Target, a STAS domain-containing protein from Streptomyces: MYLSNYHIADRLVIEVPEIIDIANTGQVAAGLEDLLRAPAANGVVIDLRAPIITVAGLQTLLSCQRTAREHGVTLSVAADRPMVRKAFRLTGVHRTIPVHSSLADALAAA

Starting minibinder: SNDEEDIDEQLKRLKKLEKELEKLAKAYEAGEEEEESEEERKEKLFKIMLSGKNNNPKVYKKVIKIYEKQ

Here is the predicted structure of the unmutated complex.
């Protein structure tokens, strides 16, 4: 799956506009993993733009964090929708993947 | 840092959670009624949405409406 992405300074920003669910999680994961293996950057920010996220989406992000760690690349998430941040908190994934309420905050953290 | 967890353990917990949420979503679709507070009902609807197994747009709309002011 093609995922829109661009660099800001030494970070790669990857946009995920769709809800990640069981129908698309494999395609989204493949797109994310390809970018994470060669981001041409010191860190990656995944910009989650959908109003919700599901367990399948959170599983995808955890697999991405494993890949990022294997390649020595930092990974964080920007999620400006409160339901998405609530999903991270309820599942505890926020303790493994830093999540920020805006892209600007995610970029400033590093 | 000190908040770092084993990703495999996190994935195991998510798989278990997913199965629990599917049961909740199936009970909701079957029309099972429960005695619950308004806060418990809101959290139940959020969990049904989180399961991703309910393709019912009504549940997504309800949850978004609860949290729409973001």
């Amino acid at each position: 799956m093609y995922l829109s992405n661009y660099h800001i300074a030494d970070r790669l920003v990857i946009e995920v506009p769709e809800i990640i669910d069981i129908a698309n999680t494999g395609q989204v994961a493949a797109g994310l993993e390809d970018l994470l293996r060669a981001p041409a950057a010191n860190g990656v920010v995944i910009d989650l733009r959908a109003p919700i996220i599901t367990v399948a989406g959170l599983q995808t992000l955890l697999s991405c964090q494993r890949t990022a760690r294997e390649h020595g690349v930092t990974l964080s998430v920007a999620a400006d929708r409160p339901m998405v941040r609530k999903a991270f908190r309820l599942t505890g994934v926020h303790r493994t993947i830093p999540v920020h309420s805006s892209l600007a905050d995610a970029l400033a953290a590093a | 840092s000190n908040d770092e967890e084993d990703i495999d353990e996190q994935l195991k917990r998510l798989k278990k959670l997913e199965k629990e949420l599917e049961k909740l979503a199936k009970a909701y679709e079957a029309g099972e009624e429960e005695e619950e507070s308004e806060e418990e009902r809101k959290e139940k609807l959020f969990k049904i949405m989180l399961s991703g197994k309910n393709n019912n747009p009504k549940v997504y709309k309800k949850v978004i409406k609860i949290y729409e002011k973001q």

All structures and effects on binding described here were predicted by computer, and none was measured in a laboratory.

## Trial 1: Glu5Leu/Ile7Trp

The Glu5Leu/Ile7Trp mutant was expected to bind about as well as the starting sequence, which remained the working design. In helix 1, Trp7 lay against target Leu62, Gln65, Arg66 and Arg69, as isoleucine had, and added a hydrogen bond to Gln65. Leu5 lost a glancing contact with target Arg95. The extra hydrophobic bulk brought no net advantage.

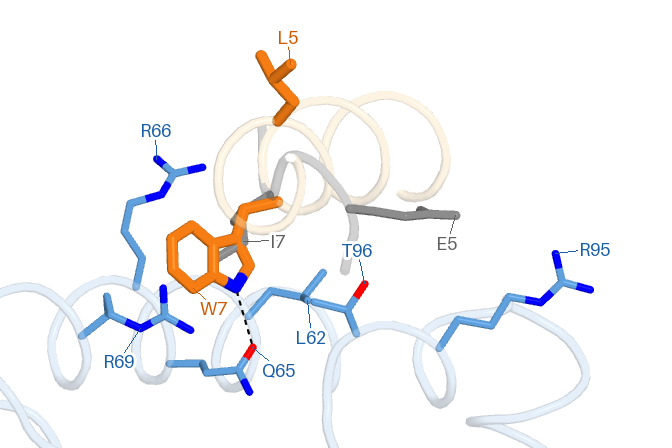
Ile7Trp and Glu5Leu near target Leu62, Gln65, Arg66, Arg69 and Arg95, with old side chains gray, new ones orange and target residues blue. Each close-up shows one of several predicted models, with close polar atoms joined by dashes; some don't hold up in repeat predictions, and the text doesn't count them.

## Trial 2: Ile7Pro/Leu50Tyr

Much weaker binding was computed for Ile7Pro/Leu50Tyr, and it was discarded. The binder could not be placed reliably on the target. Proline, lacking a backbone NH, may have disturbed helix 1, while tyrosine may have fitted poorly where Leu50 of helix 2 had met target Thr54 and Val55.

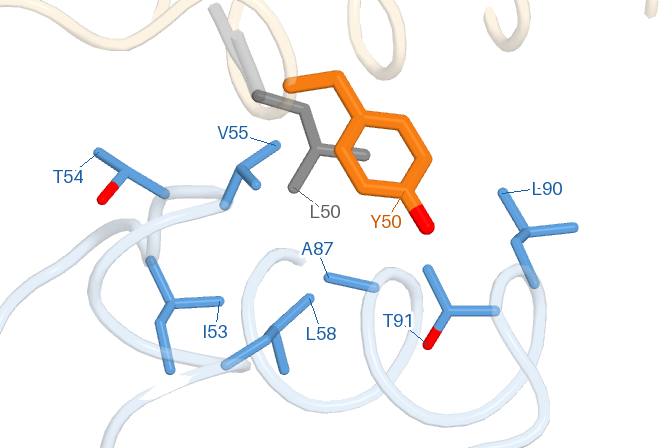
Leu50Tyr near target Thr54, Val55, Leu58 and Leu90.

## Trial 3: Glu18Thr/Phe46Ile

Versus the working design, Glu18Thr/Phe46Ile was predicted to bind far worse and was dropped. In helix 1, the shorter Thr18 nearly lost hold of target Val55. In helix 2, Phe46 had covered target Met83, Lys86, Ala87 and Leu90. Isoleucine missed Ala87, and the salt bridge from binder Glu43 to target Lys86 disappeared. Poorer packing at either site could have been responsible.

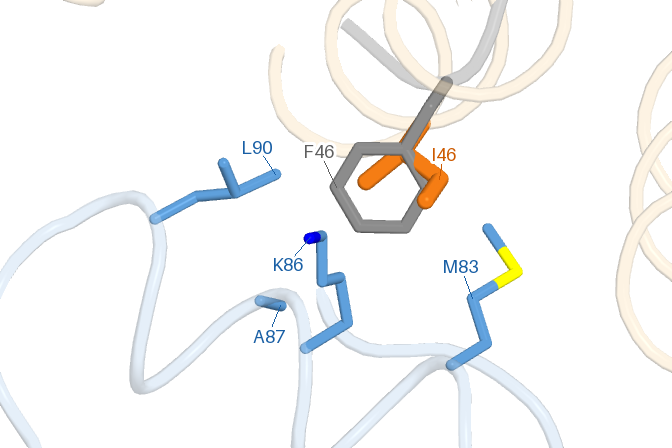
Phe46Ile against target Met83, Lys86, Ala87 and Leu90.

## Trial 4: Leu11Glu/Val63Phe

The Leu11Glu/Val63Phe mutant was expected to bind much as the working design did and was not kept. In helix 1, Glu11 still touched target Leu62 but exchanged contact with Gln59 for a salt bridge to Arg66. In helix 3, position 63 switched from target Met83 to Ile52. Gains and losses may have cancelled.

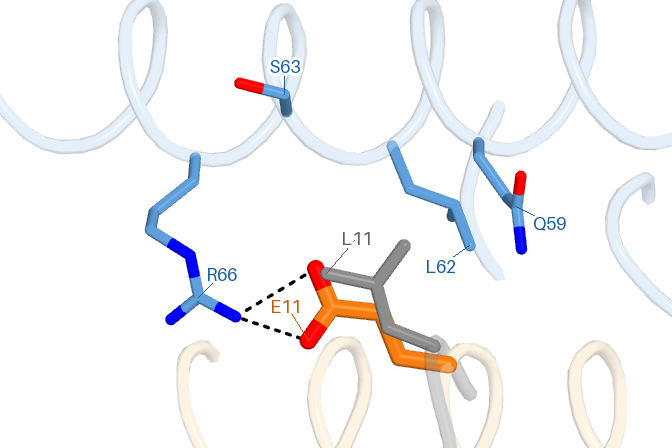
Leu11Glu beside target Gln59, Leu62 and Arg66.

## Trial 5: Gln10Asn/Ile64Trp

Essentially unaltered binding was computed for Gln10Asn/Ile64Trp, so the working design stood. In helix 1, Asn10 retained contact with target Leu62 and a hydrogen bond to Thr96. Its shorter side chain bonded to the target backbone at Thr91 instead of Gly92, and also touched Val93. In helix 3, position 64 traded target Met83 for Pro51.

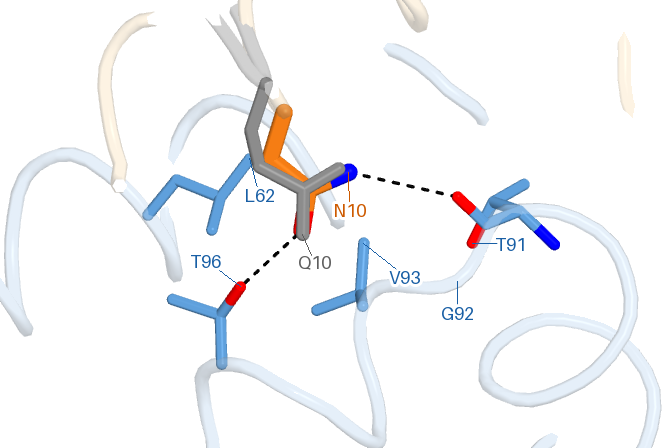
Gln10Asn among target Leu62, Thr91, Gly92, Val93 and Thr96.

## Trial 6: Gln10Asn/Asn55Arg

Compared with the working design, Gln10Asn/Asn55Arg was predicted to bind better, and it took over that role. Asn10 repeated its trial 5 contacts. In a binder loop, Arg55 brushed target Ile22 and Ala23, where asparagine had made no lasting contact. Binder Asp6 also gained a salt bridge to target Arg69. The contrast with trial 5 suggested that Arg55 helped, although neither mutation was tried alone.

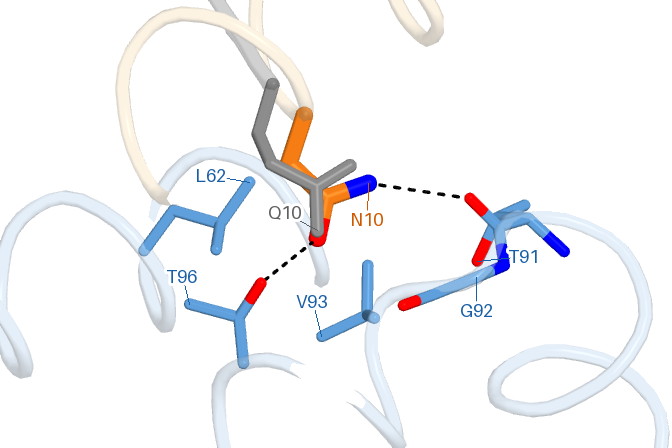
Gln10Asn beside target Thr91, Gly92, Val93 and Thr96.

## Trial 7: Ser1Glu/Leu14Tyr

The Ser1Glu/Leu14Tyr mutant was expected to bind far less avidly than the working design and was rejected. The binder's first residue made no stable contact in either form. In helix 1, Leu14 had nestled against target Leu58, Gln59 and Thr91, whereas tyrosine met Val55, Leu90 and Thr91. Binder Asp3, Asp6 and Ile7 all lost target Arg69, suggesting that the large ring displaced the helix.

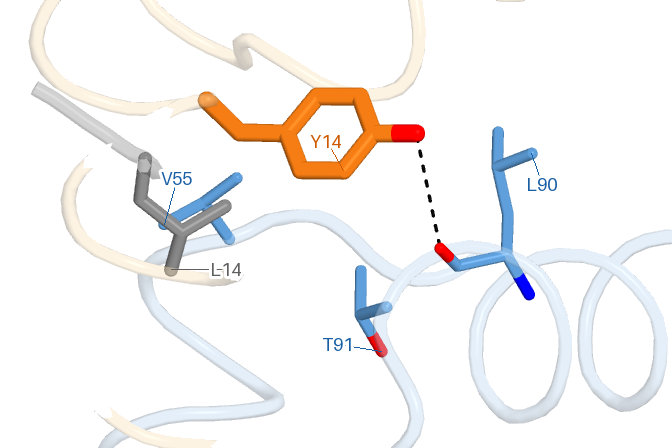
Leu14Tyr near target Val55, Leu90 and Thr91, with the old binder laid onto the new pose.

## Trial 8: Ile7Val/Leu14Phe

Computed binding for Ile7Val/Leu14Phe was much weaker, and the pair was dropped. Val7 touched target Leu62 but no longer reached Arg69. Phe14 kept leucine's partners and added target Val55, Leu62 and Val93, yet binder Asn10 lost its hydrogen bond to the target's Thr91 backbone, and binder Asp6 lost its salt bridge. The ring's wider contact may have reflected crowding.

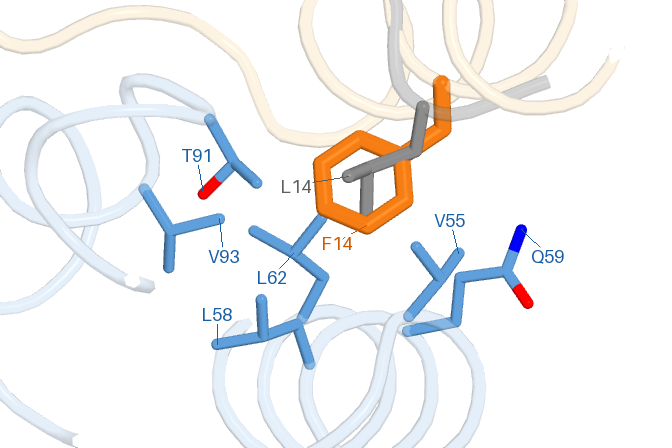
Leu14Phe among target Val55, Leu58, Leu62, Thr91 and Val93.

## Trial 9: Leu14His/Val63Met

Against the working design, Leu14His/Val63Met was predicted to bind far worse and was set aside. Met63 touched target Met83, as valine had. His14 reached target Leu62 and Val93 besides leucine's partners, probably placing a polar ring in unsuitably hydrophobic surroundings. Binder Asn10 again lost its bond to target Thr91, and binder Glu18 left target Val55.

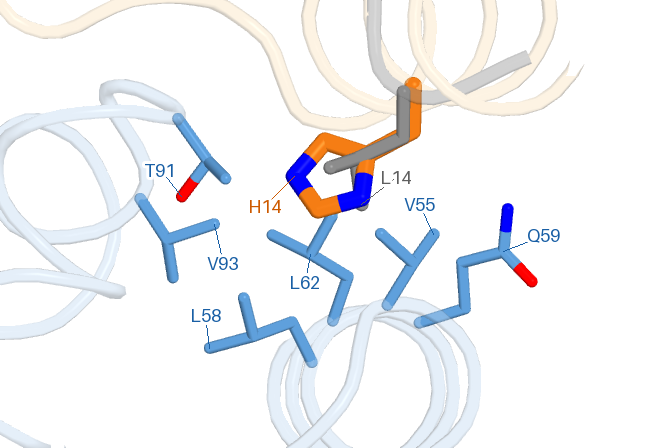
Leu14His among target Leu58, Gln59, Leu62, Thr91 and Val93.

## Trial 10: Ile7Ala/Ile64Leu

The Ile7Ala/Ile64Leu mutant was expected to bind less avidly than the working design and was not retained. Ile7 had rested on target Gln65, Arg66 and Arg69, but alanine only grazed the surface, and binder Asp3 and Asp6 lost their links to Arg69. Leu64 kept target Pro51 and swapped Ile52 for Met83. A methyl group may have been too small to seat the start of helix 1.

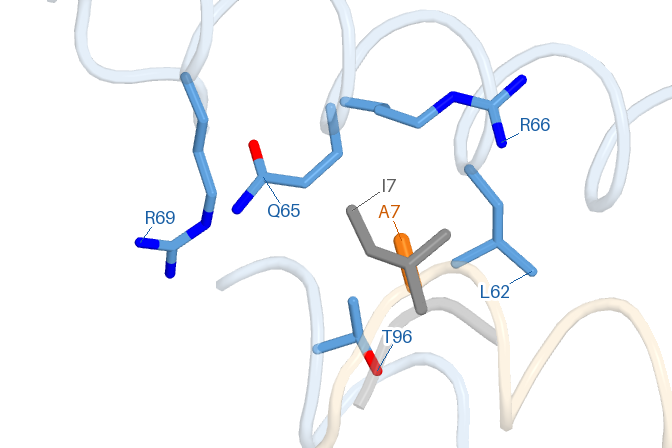
Ile7Ala facing target Leu62, Gln65, Arg66 and Arg69.

## Trial 11: Ile7Met/Leu14Asn

The computation gave much weaker binding for Ile7Met/Leu14Asn, which was discarded. Of isoleucine's partners, Met7 kept only target Arg66, and Asn14 made no persistent contact. Every replacement of Leu14 had come with another mutation, but together they suggested that this site needed an aliphatic side chain of about leucine's size.

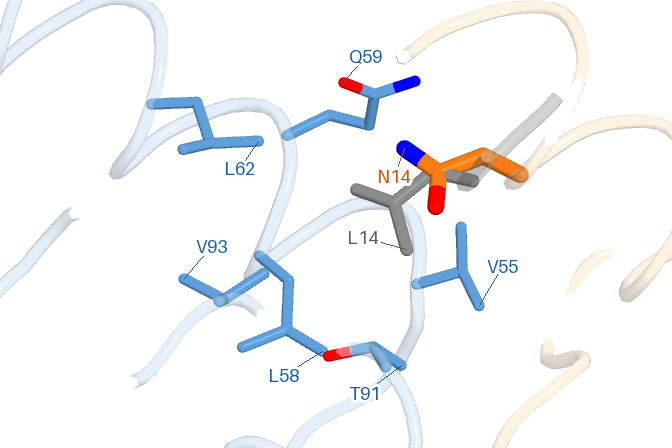
Leu14Asn near target Leu58, Gln59 and Thr91.

## Trial 12: Asp3Glu/Leu21Ser

Relative to the working design, Asp3Glu/Leu21Ser was predicted to bind worse and was dropped. Early in helix 1, Glu3 kept the backbone hydrogen bond to target Arg69 and added packing against it. Farther along, Ser21 lost leucine's light touch on target Val55, while binder Leu50 stopped packing against target Thr54 and Val55. Leu21 may therefore have helped to position Leu50.

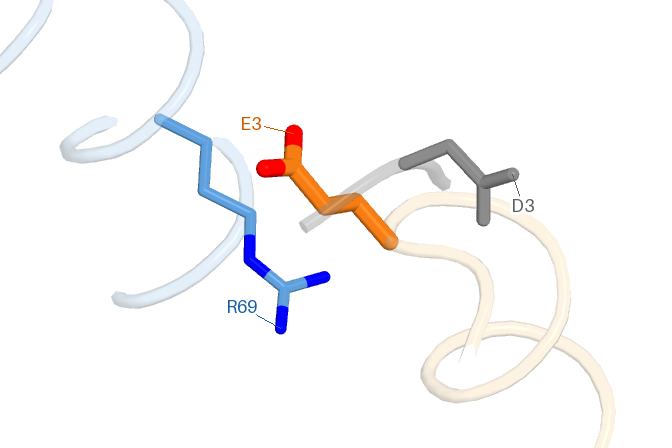
Asp3Glu beside target Arg69.

## Trial 13: Glu4Asp/Tyr60Asn

The Glu4Asp/Tyr60Asn mutant was expected to bind about as avidly as the working design, which stayed in place. In helix 1, position 4 moved its salt bridge from target Arg66 to Arg69 and escaped the like charge of Glu70. In helix 3, Asn60 gave up tyrosine's contacts with target Ile19 and Ile52. Either those mattered little or Asp4 compensated.

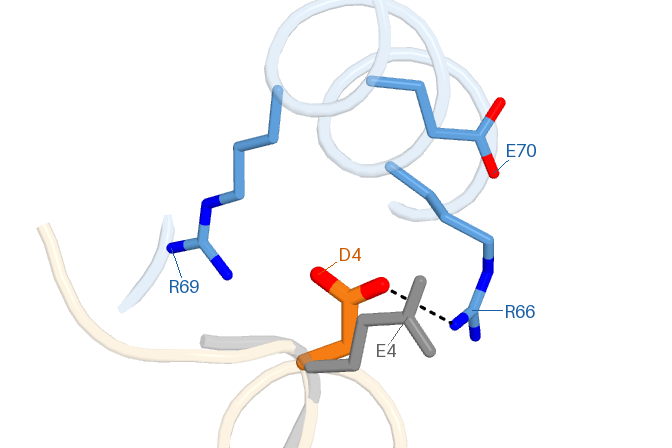
Glu4Asp near target Arg66, Arg69 and Glu70.

## Trial 14: Asn54Ile/Tyr60Ile

Tighter binding was computed for Asn54Ile/Tyr60Ile, which became the working design. Loop position 54 had no regular target partner before or after. Ile60 only skimmed target Ile52, where tyrosine had lain against both Ile19 and Ile52, and binder Met49 also lost target Ile52. These contacts did not explain the gain.

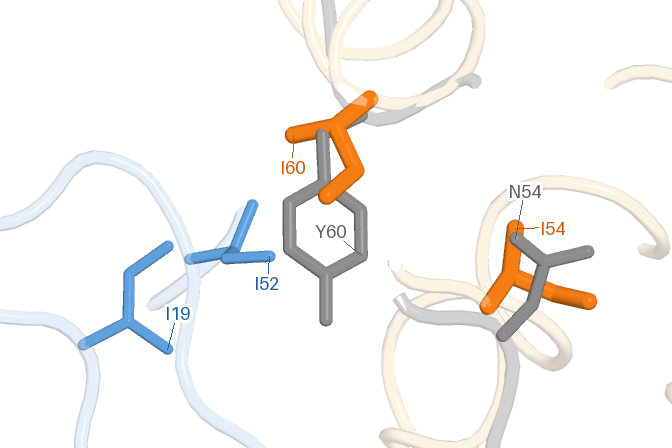
Tyr60Ile and Asn54Ile with target Ile19 and Ile52.

## Trial 15: Phe46Met/Glu68Lys

Versus the new working design, Phe46Met/Glu68Lys was predicted to bind worse and was rejected. Met46 reached the same target residues as phenylalanine, but binder Glu43 lost its salt bridge to target Lys86. In helix 3, reversing the charge at position 68 removed a salt bridge to target Arg81 and contact with Pro82. Losing the flat ring, the charge pairs or both could have mattered.

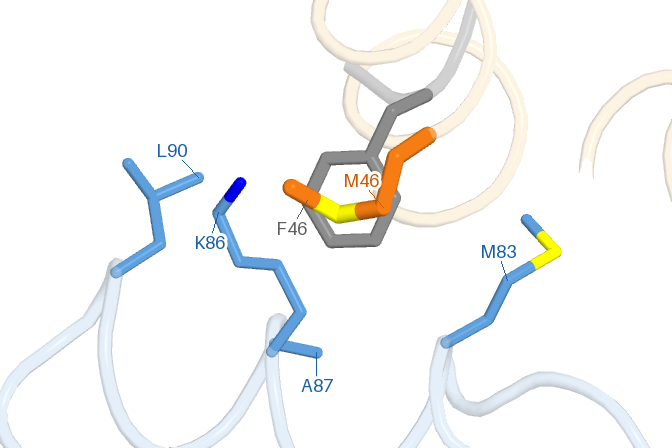
Phe46Met against target Met83, Lys86, Ala87 and Leu90.

## Trial 16: Asp3Ser/Met49Leu

The Asp3Ser/Met49Leu mutant was expected to bind much like the working design and was not adopted. Ser3 lost packing against target Arg69 but preserved the hydrogen bond, which used the binder's backbone and so did not require aspartate. In helix 2, position 49 shifted from target Met83 to Ile52, exchanging one hydrophobic partner for another.

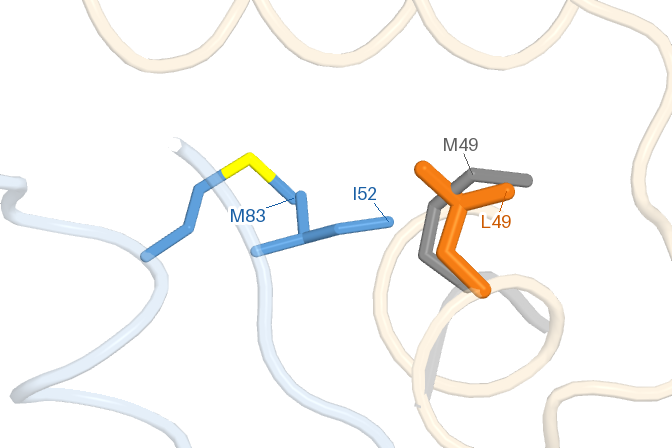
Met49Leu near target Ile52 and Met83.

## Trial 17: Asp3Ser/Gln70Asn

Computed binding for Asp3Ser/Gln70Asn was about unchanged, and the working design stood. Ser3 again kept its backbone hydrogen bond to target Arg69, while the binder's last residue had no consistent target contact as either amide. The Asp3 side chain appeared dispensable.

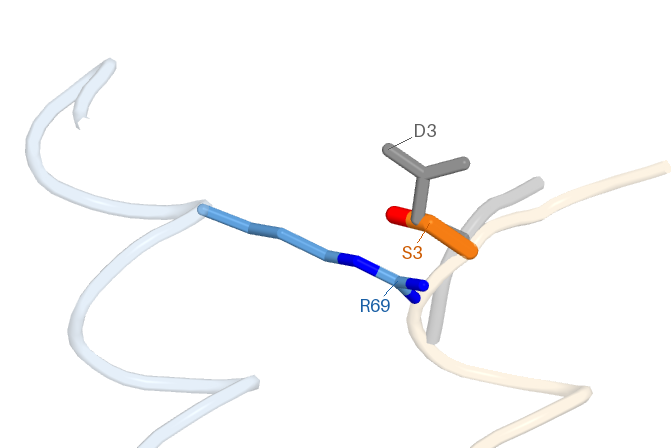
Asp3Ser beside target Arg69.

## Trial 18: Asp3Ser/Leu45Ala

Compared with the working design, Asp3Ser/Leu45Ala was predicted to bind worse and was dropped. Ser3 behaved as before, and position 45 in helix 2 had no stable target partner in either form. Because Asp3Ser had twice been tolerated, Leu45Ala was the likely cause, perhaps by loosening the binder's own core.

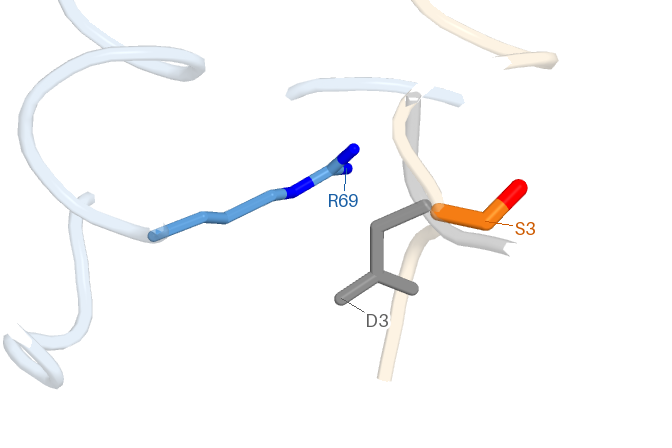
Asp3Ser with target Arg69.

## Trial 19: Asn10Thr/Leu50Trp

The Asn10Thr/Leu50Trp mutant was expected to bind far less avidly than the working design and was discarded. Thr10 kept the hydrogen bond to target Thr96 but lost the one to the Thr91 backbone. Trp50 preserved the main-chain bond and packing with target Val55, left Thr54 and spread onto Ala87, Leu90 and Thr91. The missing bond or the bulky indole could have accounted for the decline.

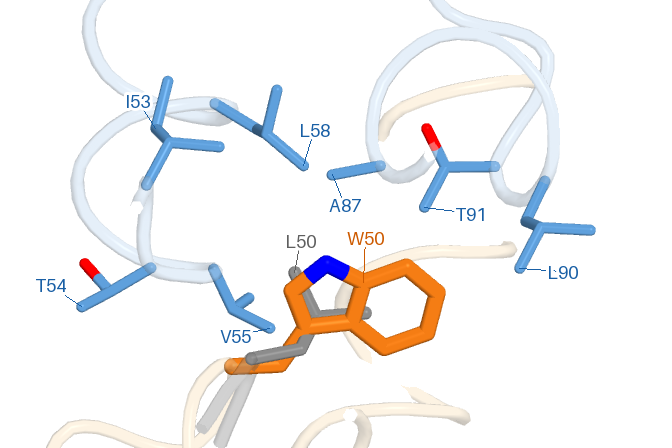
Leu50Trp among target Thr54, Val55, Ala87, Leu90 and Thr91.

## The final design and the target's preferences

The best design came from trial 14 and carried Gln10Asn/Asn54Ile/Asn55Arg/Tyr60Ile. It was predicted to bind far better than the start, with a confidently modelled interface.

Final sequence: SNDEEDIDENLKRLKKLEKELEKLAKAYEAGEEEEESEEERKEKLFKIMLSGKIRNPKVIKKVIKIYEKQ

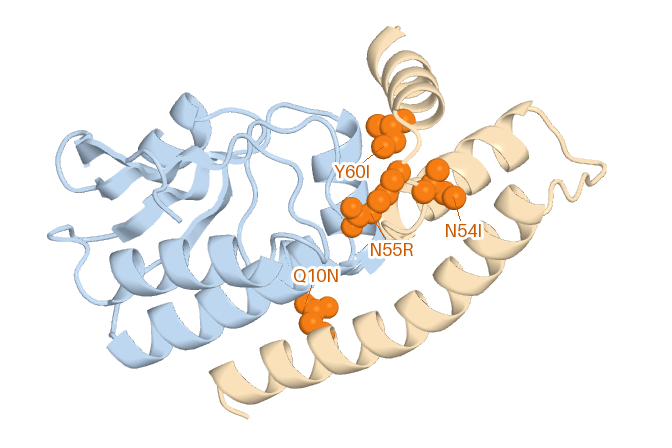
The final complex, with the target pale blue, the binder pale orange and side chains that differ from the start as orange spheres.

The predictions favored closely fitted hydrophobic side chains on the binder: leucine at 14 against target Val55, Leu58, Gln59 and Thr91, phenylalanine at 46 over target Met83, Lys86, Ala87 and Leu90, and leucine at 50, with its backbone bonded to target Val55. Position 7 appeared to need bulk, from isoleucine or tryptophan, to reach from target Leu62 to Arg69. Since mutations came in pairs, these preferences were inferences.

Around this center, the favored design matched polar groups. Binder Asn10 hydrogen-bonded to target Thr91 and Thr96. The binder's acidic Asp6, Asp8, Glu43 and Glu68 paired with target Arg69, Arg66, Lys86 and Arg81, respectively, and its Arg55 paired with target Asp21. Isoleucines at binder positions 54 and 60 were favored together, for no evident reason.

The predictions disfavored binders with aromatic or polar residues at 14, large rings at 50, proline or alanine at 7, no ring at 46, or lysine at 68. They also favored leaving binder Leu21 and Leu45 intact, although these made little or no contact with the target.